# A nanobody against a bacterial MoaD/ThiS family protein

The target is a bacterial protein of the MoaD/ThiS family, a group of small sulfur carriers. The binder is a nanobody (VHH).

Target sequence, possibly one domain of the full protein: MQVHYYGGTAEAAGTSEETVETPTGLSVNQLLDHLRNLHPGLGRLLGVCTLFVDGSAVRGEQIVPARAQVEVLPPFAGG

Starting nanobody sequence: QVQLQESGGGLVQAGGSLRLSCAASGSLRGLVEMGWYRQAPGKEREFVAGIHVFGDLHYADSVKGRFTISRDNDTVYLQMNSLKPEDTAVYYCAAKILKLDGGRYVTIYWGQGTQVTVSS

In silico complex, binder last:
């Protein structure tokens, strides 16, 4: 799958995009755990991000296909 | 393209209430959050309240306990209670949308604003 980071998540990851190789799809929760391991600087920030898969918002146990386009967005800017 | 149209503004006495509405038309594909900002004369536009695509609510400290944001399909509401003169501003509806056509970017769509005037 391809993962794209936006705003502060790109800074914390140290890149605007990366390839995550998986033999099968992952749940959103599994993907988040994997991304935290790849990028410790994302840790707390990922808990408040919105994930999109192929243009649709996803969360929890929804499955992310192995070949999906994933977008990681920081929270709505308060104030 | 997304168009946002606010309504419900007006003149109200301090301590009163108003309910703002924001009707969205067009595609909300990629919606991250909808919300309200306000701008008083001589001040910068400031965040008031937001509702995340999955329903989480966010408020500025200055309005907590007095304002309530809600969403029903493509319409977002701001219930404003216990209004104060310092709440006087133009209120703008906003939609934060992830765009994946022709690129990868996040954009904010704005309504034209609705005036709220709170008299003492």
């Amino acid at each position: 799958m391809q993962v794209h980071y936006y705003g502060g998540t790109a800074e914390a990851a140290g890149t605007s995009e990366e390839t995550v190789e998986t033999p099968t799809g992952l749940s959103v929760n599994q993907l988040l755990d994997h991304l935290r391991n790849l990028h410790p600087g994302l840790g707390r920030l990922l808990g408040v991000c919105t994930l999109f898969v192929d243009g649709s918002a996803v969360r929890g146990e929804q499955i992310v296909p192995a070949r999906a386009q994933v977008e990681v967005l920081p929270p709505f800017a308060g104030g | 393209q997304v168009q946002l149209q606010e309504s419900g503004g007006g003149l109200v006495q301090a301590g009163g209430s108003l309910r703002l509405s924001c009707a969205a038309s067009g595609s909300l594909r990629g919606l991250v959050e909808m919300g309200w900002y306000r701008q008083a004369p001589g001040k910068e536009r400031e965040f008031v309240a937001g509702i995340h695509v999955f329903g989480d609510l966010h408020y500025a400290d200055s309005v907590k306990g007095r304002f309530t944001i809600s969403r029903d399909n493509d319409t977002v509401y701001l219930q404003m209670n216990s209004l104060k003169p310092e709440d006087t501003a133009v209120y703008y509806c906003a939609a934060k949308i992830l765009k994946l056509d022709g690129g990868r970017y996040v954009t904010i769509y704005w309504g034209q604003g609705t005036q709220v005037t709170v008299s003492s």

The site spans the target's strand residues His4, Tyr6, Thr50, Phe52, Gln69, Glu71 and Leu73, a loop carrying Ala57 to Arg59, helical Val48, and the stretch from Pro74 to Ala77 near the C-terminus. In the starting model, CDR3 lies across the strands, CDR2 meets Thr50 and the loop, and residues from CDR1, CDR3 and the framework surround target Phe76.

Numbering is sequential along each chain and follows no antibody scheme. All structures and outcomes are computed rather than measured, with each effect drawn from a comparison of predicted complexes. Each candidate is built on the current lead, the best design so far.

## CDR3 and CDR2 along the target's strands

The binder bearing L100F is predicted to engage the target less tightly than the starting design does. In CDR3, Leu100 rests against target Glu71. With phenylalanine there, the model cannot place the binder reliably, so there are no new contacts to interpret. The ring may fit poorly where leucine sits, and Leu100 stays.

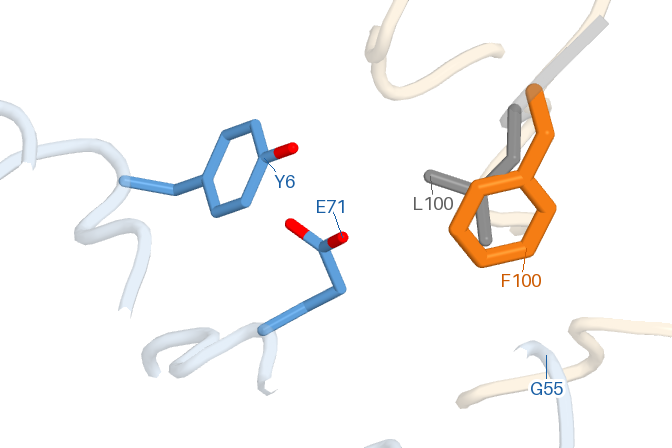
L100F near target Tyr6, Gly55 and Glu71, with the old side chain in gray, the new one in orange and target residues in blue. Each close-up shows one of several predicted models, with close polar atoms joined by dashes; a bond that most other predictions lack is treated as absent in the text.

For the V106S variant, the computed affinity improves. Val106 in CDR3 lies against target Tyr6 and Leu73, while the smaller, polar serine only grazes them. Giving up hydrophobic contact usually carries a cost, so the contacts do not explain this gain. The variant becomes the current lead.

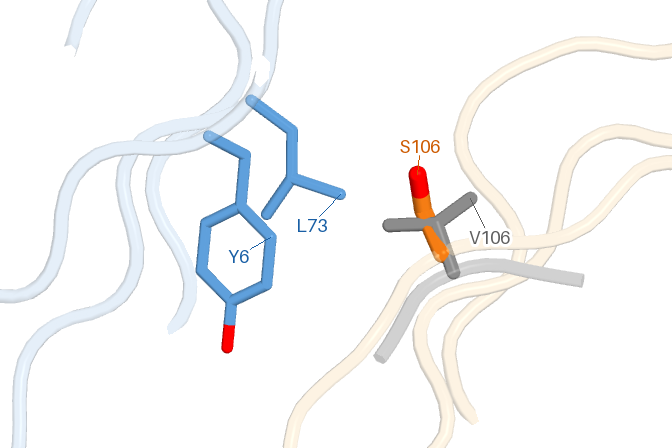
V106S beside target Tyr6 and Leu73.

Introducing R29S/H52S greatly raises the predicted affinity. Arg29 in CDR1 only brushes target Asp54 and Gly55, and His52 in CDR2 hydrogen-bonds to target Thr50. Neither serine keeps a lasting contact, but binder Glu33 and His58 both now reach target Pro75. Shorter side chains may let the nanobody settle closer to that proline, though neither mutation can be credited alone. Both are carried forward.

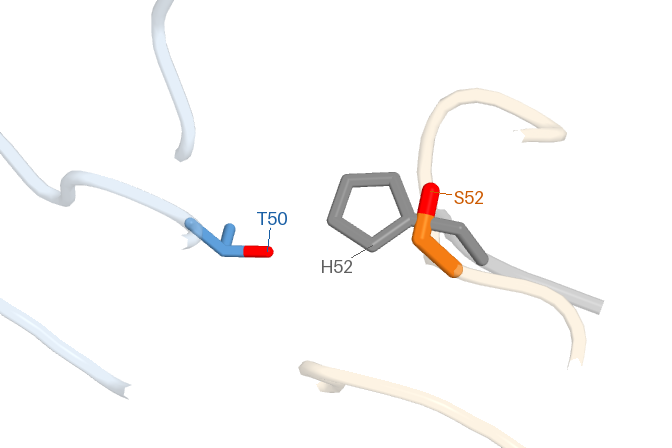
H52S next to target Thr50.

The reversal S106V roughly matches the current lead in predicted binding. Valine regains contact with target Tyr6, binder His58 meets target Val48, and binder Arg104 hydrogen-bonds to target Gln69. These additions bring no clear benefit, and serine's earlier advantage appears to depend on the surrounding sequence. The lead keeps Ser106.

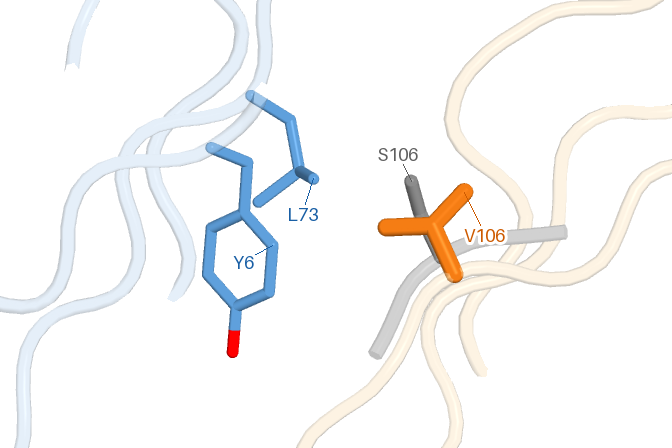
S106V beside target Tyr6 and Leu73.

## The CDR loops around target Arg59 and Glu71

M34S/D56Q is expected to leave the nanobody binding about as tightly as the current lead. Position 34 in CDR1 hardly reaches target Phe76 with either side chain. In CDR2, Asp56 forms a salt bridge with target Arg59, whereas neutral Gln56 hydrogen-bonds to the backbone of target Gly47. Binder His58 also picks up target Val48. One polar interaction may be compensating for another, and the pair is not kept.

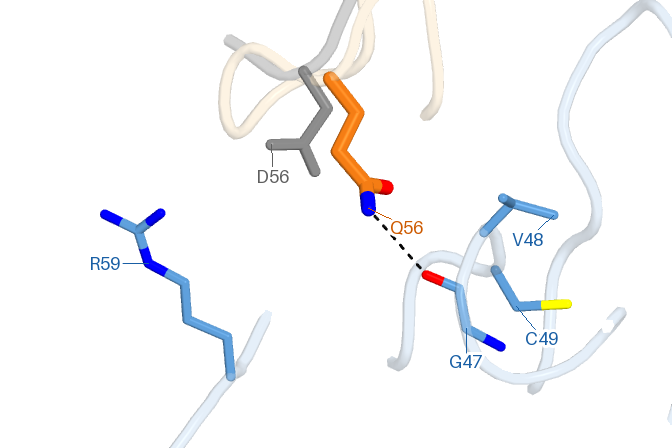
D56Q with target Gly47, Val48, Cys49 and Arg59.

The binder bearing G30V/L100G engages the target far less tightly than the current lead in the model. Val30 in CDR1 leans on target Phe52, which glycine scarcely reaches, but Gly100 loses leucine's contact with target Glu71. Binder Arg104 trades its packing against target Tyr6 for a backbone hydrogen bond to it and contact with target Gln69, while binder Phe54 gains target Thr50. Glycine may loosen CDR3, although Val30 could also contribute. Both mutations are dropped.

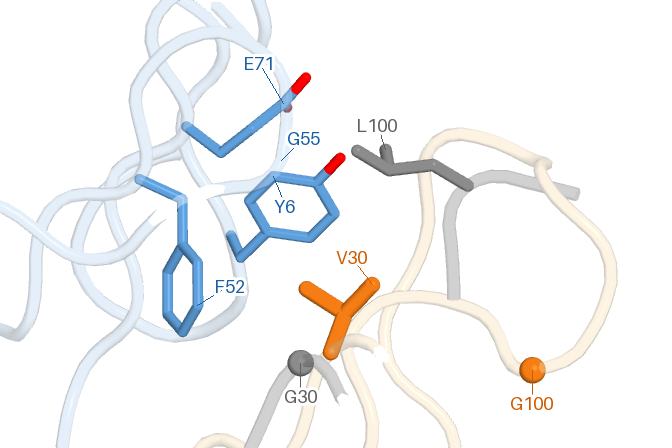
G30V/L100G with target Tyr6, Phe52, Gly55 and Glu71.

Introducing F54Y keeps the predicted affinity about level. Phe54 in CDR2 covers target Ala57, Val58 and Arg59. Tyrosine exchanges Ala57 for target Thr50 and adds hydrogen bonds to the backbone of target Leu51 and Val58. Either ring seems to suit this loop, and the new bonds may only repay the cost of taking a hydroxyl out of water. Phe54 remains.

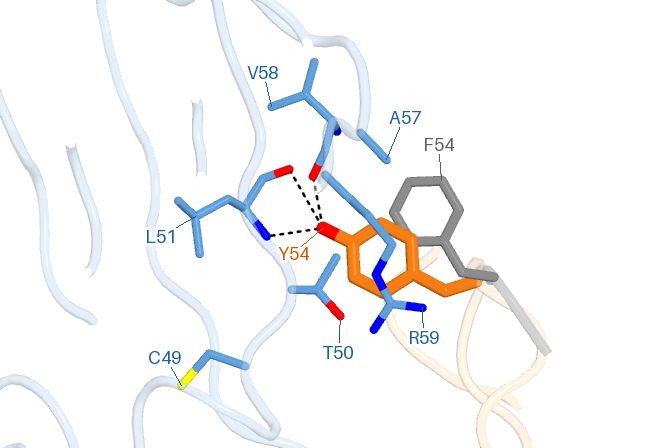
F54Y among target Cys49, Thr50, Leu51, Ala57, Val58 and Arg59.

## Target Phe76 and the adjoining strands

Set against the current lead, E33L/S106I falls far behind in computed affinity. Glu33 in CDR1 contacts target Pro75 and Phe76 and hydrogen-bonds to the Phe76 backbone. Leucine's side chain cannot make that bond and retains only Pro75. Binder Ala94 and Lys96 also lose target Phe76, and binder Phe47 loses target Ala77. Ile106 fits against target Tyr6 and Leu73, and binder His58 gains target Val48. The losses around Phe76 point toward E33L, without isolating it, and the pair is discarded.

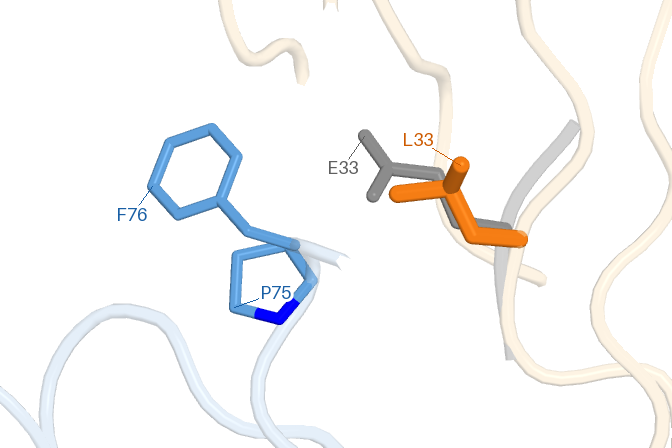
E33L beside target Pro75 and Phe76.

V32Y is predicted to leave the nanobody binding much less tightly. Val32 in CDR1 sits against target Phe52 and Leu73, and tyrosine keeps both while adding target Thr50. Elsewhere, binder His58 meets target Val48, binder Lys96 hydrogen-bonds to the backbone of target Pro75, and binder Arg104 presses against target Glu71. The added contacts do not account for the decline, though a large ring may strain a fit that suits compact valine. Val32 stays.

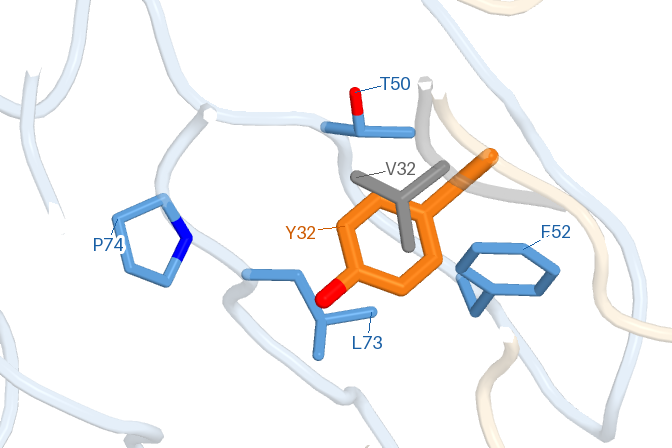
V32Y with target Thr50, Phe52, Leu73 and Pro74.

The binder bearing G35V/F54Q is modelled as engaging the target far less tightly than the current lead does. Gly35 in CDR1 lies at the fringe of target Phe76, and binder Phe54 covers the target loop from Ala57 to Arg59. The variant has no dependable binding arrangement. Crowding near Phe76 and loss of the aromatic ring are both plausible causes, and neither mutation is retained.

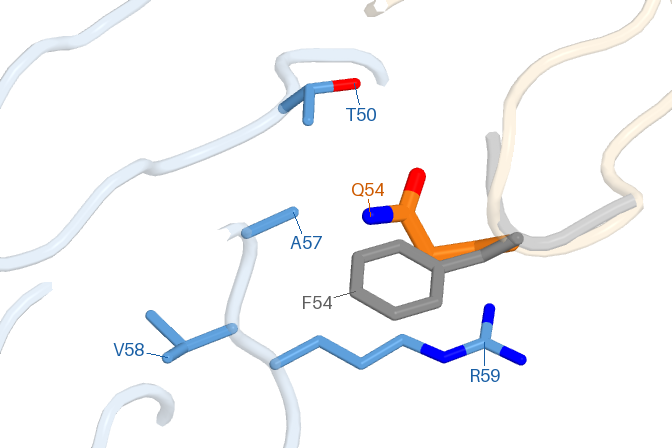
F54Q, with the variant laid onto the earlier design's pose, near target Thr50, Ala57, Val58 and Arg59.

For the L100P variant, the predicted affinity declines. Proline gives up leucine's contact with target Glu71, and binder Arg104 no longer lies against target Tyr6, although binder His58 gains target Val48. Phenylalanine, glycine and proline have now all appeared here in poorer candidates, glycine alongside another mutation. Leucine may offer the reach and backbone shape this part of CDR3 needs, and it is kept.

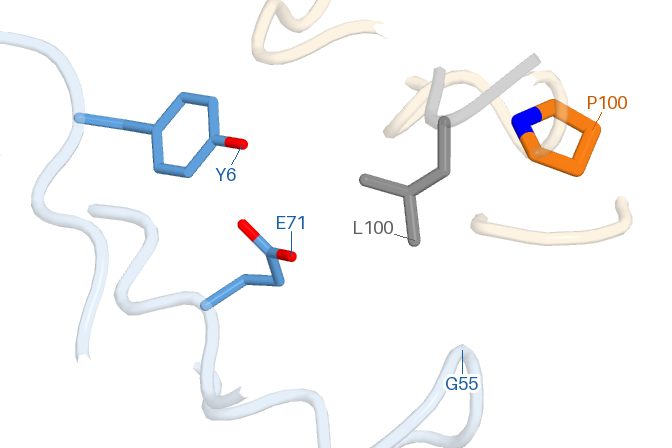
L100P near target Tyr6, Gly55 and Glu71.

Introducing L31G/A95V sharply lowers the computed affinity. Before and after, position 31 in CDR1 only skims target Phe52, and position 95 in CDR3 only skims target Phe76. The contacts offer no explanation. One or both residues may support the nanobody's own loop structure, and the lead is unchanged.

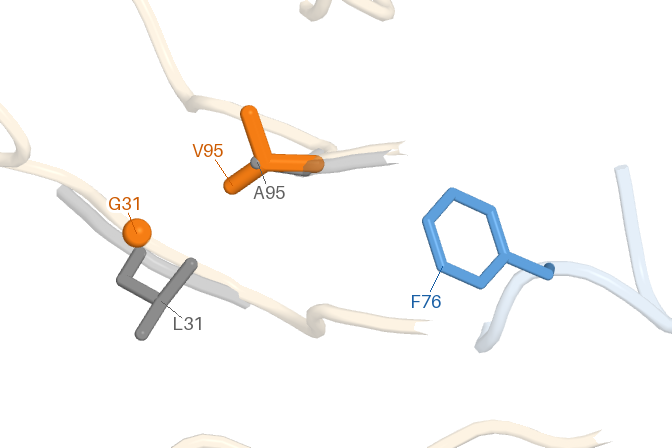
L31G/A95V with target Phe76.

## From target Val48 and Pro75 across to Tyr6

The H58F/Y105R candidate outperforms the current lead in predicted binding. His58 in CDR2 touches target Pro75, while the more hydrophobic phenylalanine spans both Pro75 and target Val48. Position 105 in CDR3 stays at the edge of target Tyr6, and its neighbor Arg104 gains a hydrogen bond to target Gln69. A nonpolar ring plausibly suits the valine and proline better than histidine does, but the mutations are not tested separately. Both enter the lead.

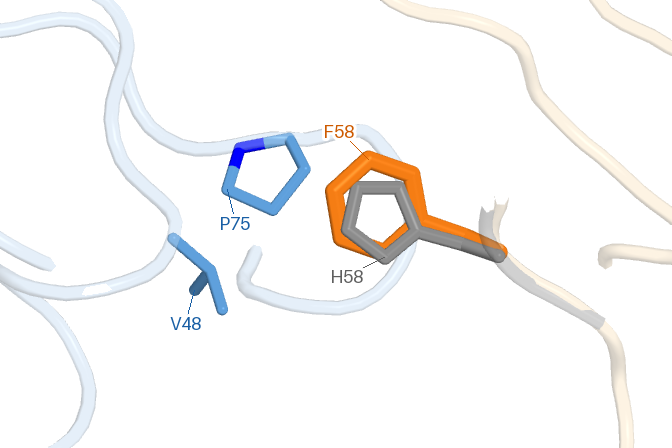
H58F with target Val48 and Pro75.

M34Y/R104D is expected to leave the nanobody binding less tightly. Binder position 34 remains marginal to target Phe76. Arg104 in CDR3 hydrogen-bonds to target His4 and Gln69, lies along target Tyr6 and forms a salt bridge with target Glu71. Aspartate, shorter and of the same charge as Glu71, holds none of these. Binder Arg105 takes over contacts with Tyr6 and Glu71, including a salt bridge, but apparently does not make up the difference. Losing Arg104 is the likelier cause, and the pair is dropped.

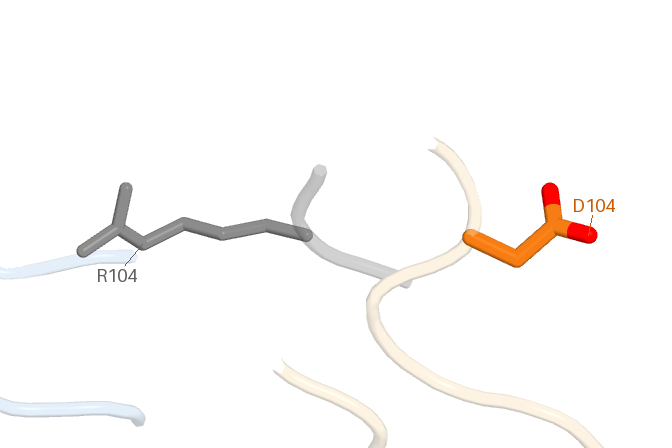
R104D, with the old binder laid onto the new pose and no target residue close enough to be drawn.

The binder bearing G35V alone is predicted to engage the target far less tightly than the current lead does. Valine makes direct contact with target Phe76, as does binder Trp110. However, framework Phe47 loses that ring, and binder Phe58 loses target Val48 and Pro75. Glycine probably leaves the room that Phe76 needs to seat. This suggests that G35V could account for the earlier G35V/F54Q result, leaving the effect of F54Q unknown. Gly35 stays.

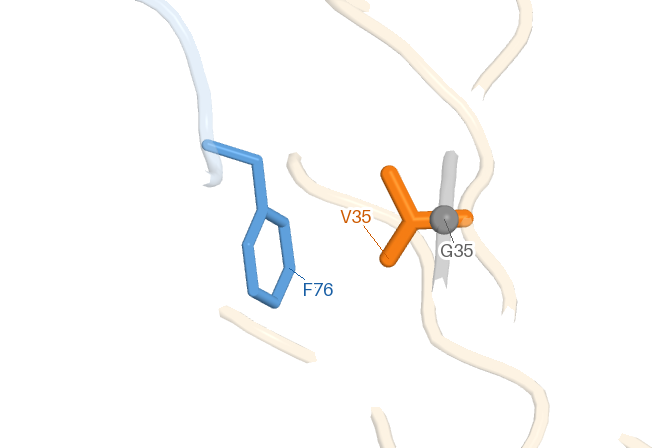
G35V beside target Phe76.

For the E33R/R105Y variant, the modelled affinity declines steeply. Arg33 in CDR1 still contacts target Pro75 and Phe76 but lacks glutamate's backbone hydrogen bond. The restored Tyr105, like arginine, hardly meets target Tyr6. Binder Phe47 loses target Ala77, and binder Asp56 loses its salt bridge to target Arg59. Both replacements for Glu33 remove a hydrogen-bond acceptor, which suggests a shared cause, though each comes with a second mutation. Neither E33R nor R105Y is kept.

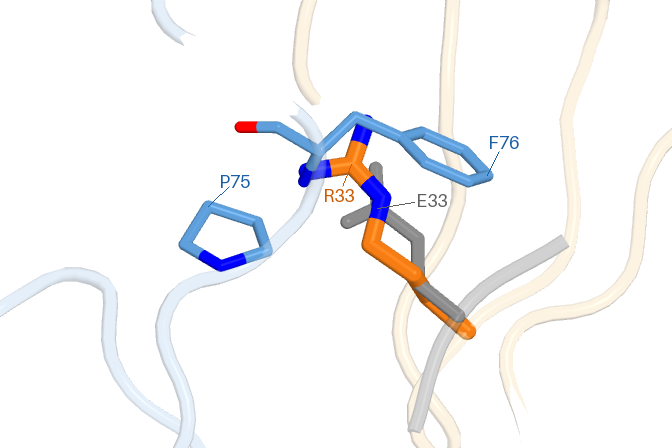
E33R beside target Pro75 and Phe76.

## The whole interface

The best design overall is R29S/H52S/H58F/Y105R/V106S. Its predicted binding is far better than that of the starting nanobody, and its interface is modelled with confidence.

Final nanobody sequence: QVQLQESGGGLVQAGGSLRLSCAASGSLSGLVEMGWYRQAPGKEREFVAGISVFGDLFYADSVKGRFTISRDNDTVYLQMNSLKPEDTAVYYCAAKILKLDGGRRSTIYWGQGTQVTVSS

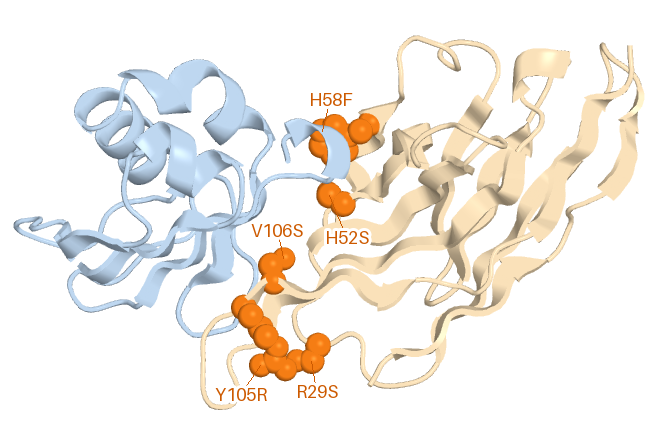
The whole final complex, with the target in pale blue, the binder in pale orange and the side chains that differ from the start as orange spheres.

The predictions favor a binder that encloses target Phe76 without crowding it. Binder Tyr37, Phe47, Ala94, Lys96 and Ile108 line that space, Gly35 appears to keep it open, and Glu33 and Lys96 hydrogen-bond to the nearby target backbone.

Along the target's strands, they favor aliphatic side chains of moderate size: binder Val32 on target Phe52 and Leu73, binder Leu98 across the strand surface, and binder Leu100 on target Glu71. A long, positively charged residue at binder position 104 suits target His4, Gln69 and Glu71. Leu98 and the residues lining the Phe76 space are never varied, so their roles rest on modelled contacts alone.

In CDR2, the predictions accept phenylalanine or tyrosine at position 54 against the target loop. They favor Phe58 over target Val48 and Pro75 when paired with binder Arg105, and small serines at binder positions 29 and 52 together. Position 106 takes serine or valine once that serine pair is present.

They disfavor added bulk at binder positions 32 and 35, the tested replacements for Leu100, and the L31G/A95V pair, as well as candidates that give up Glu33 or Arg104. Extra contacts alone are a poor guide on this target, since several candidates gain them with no rise in predicted affinity.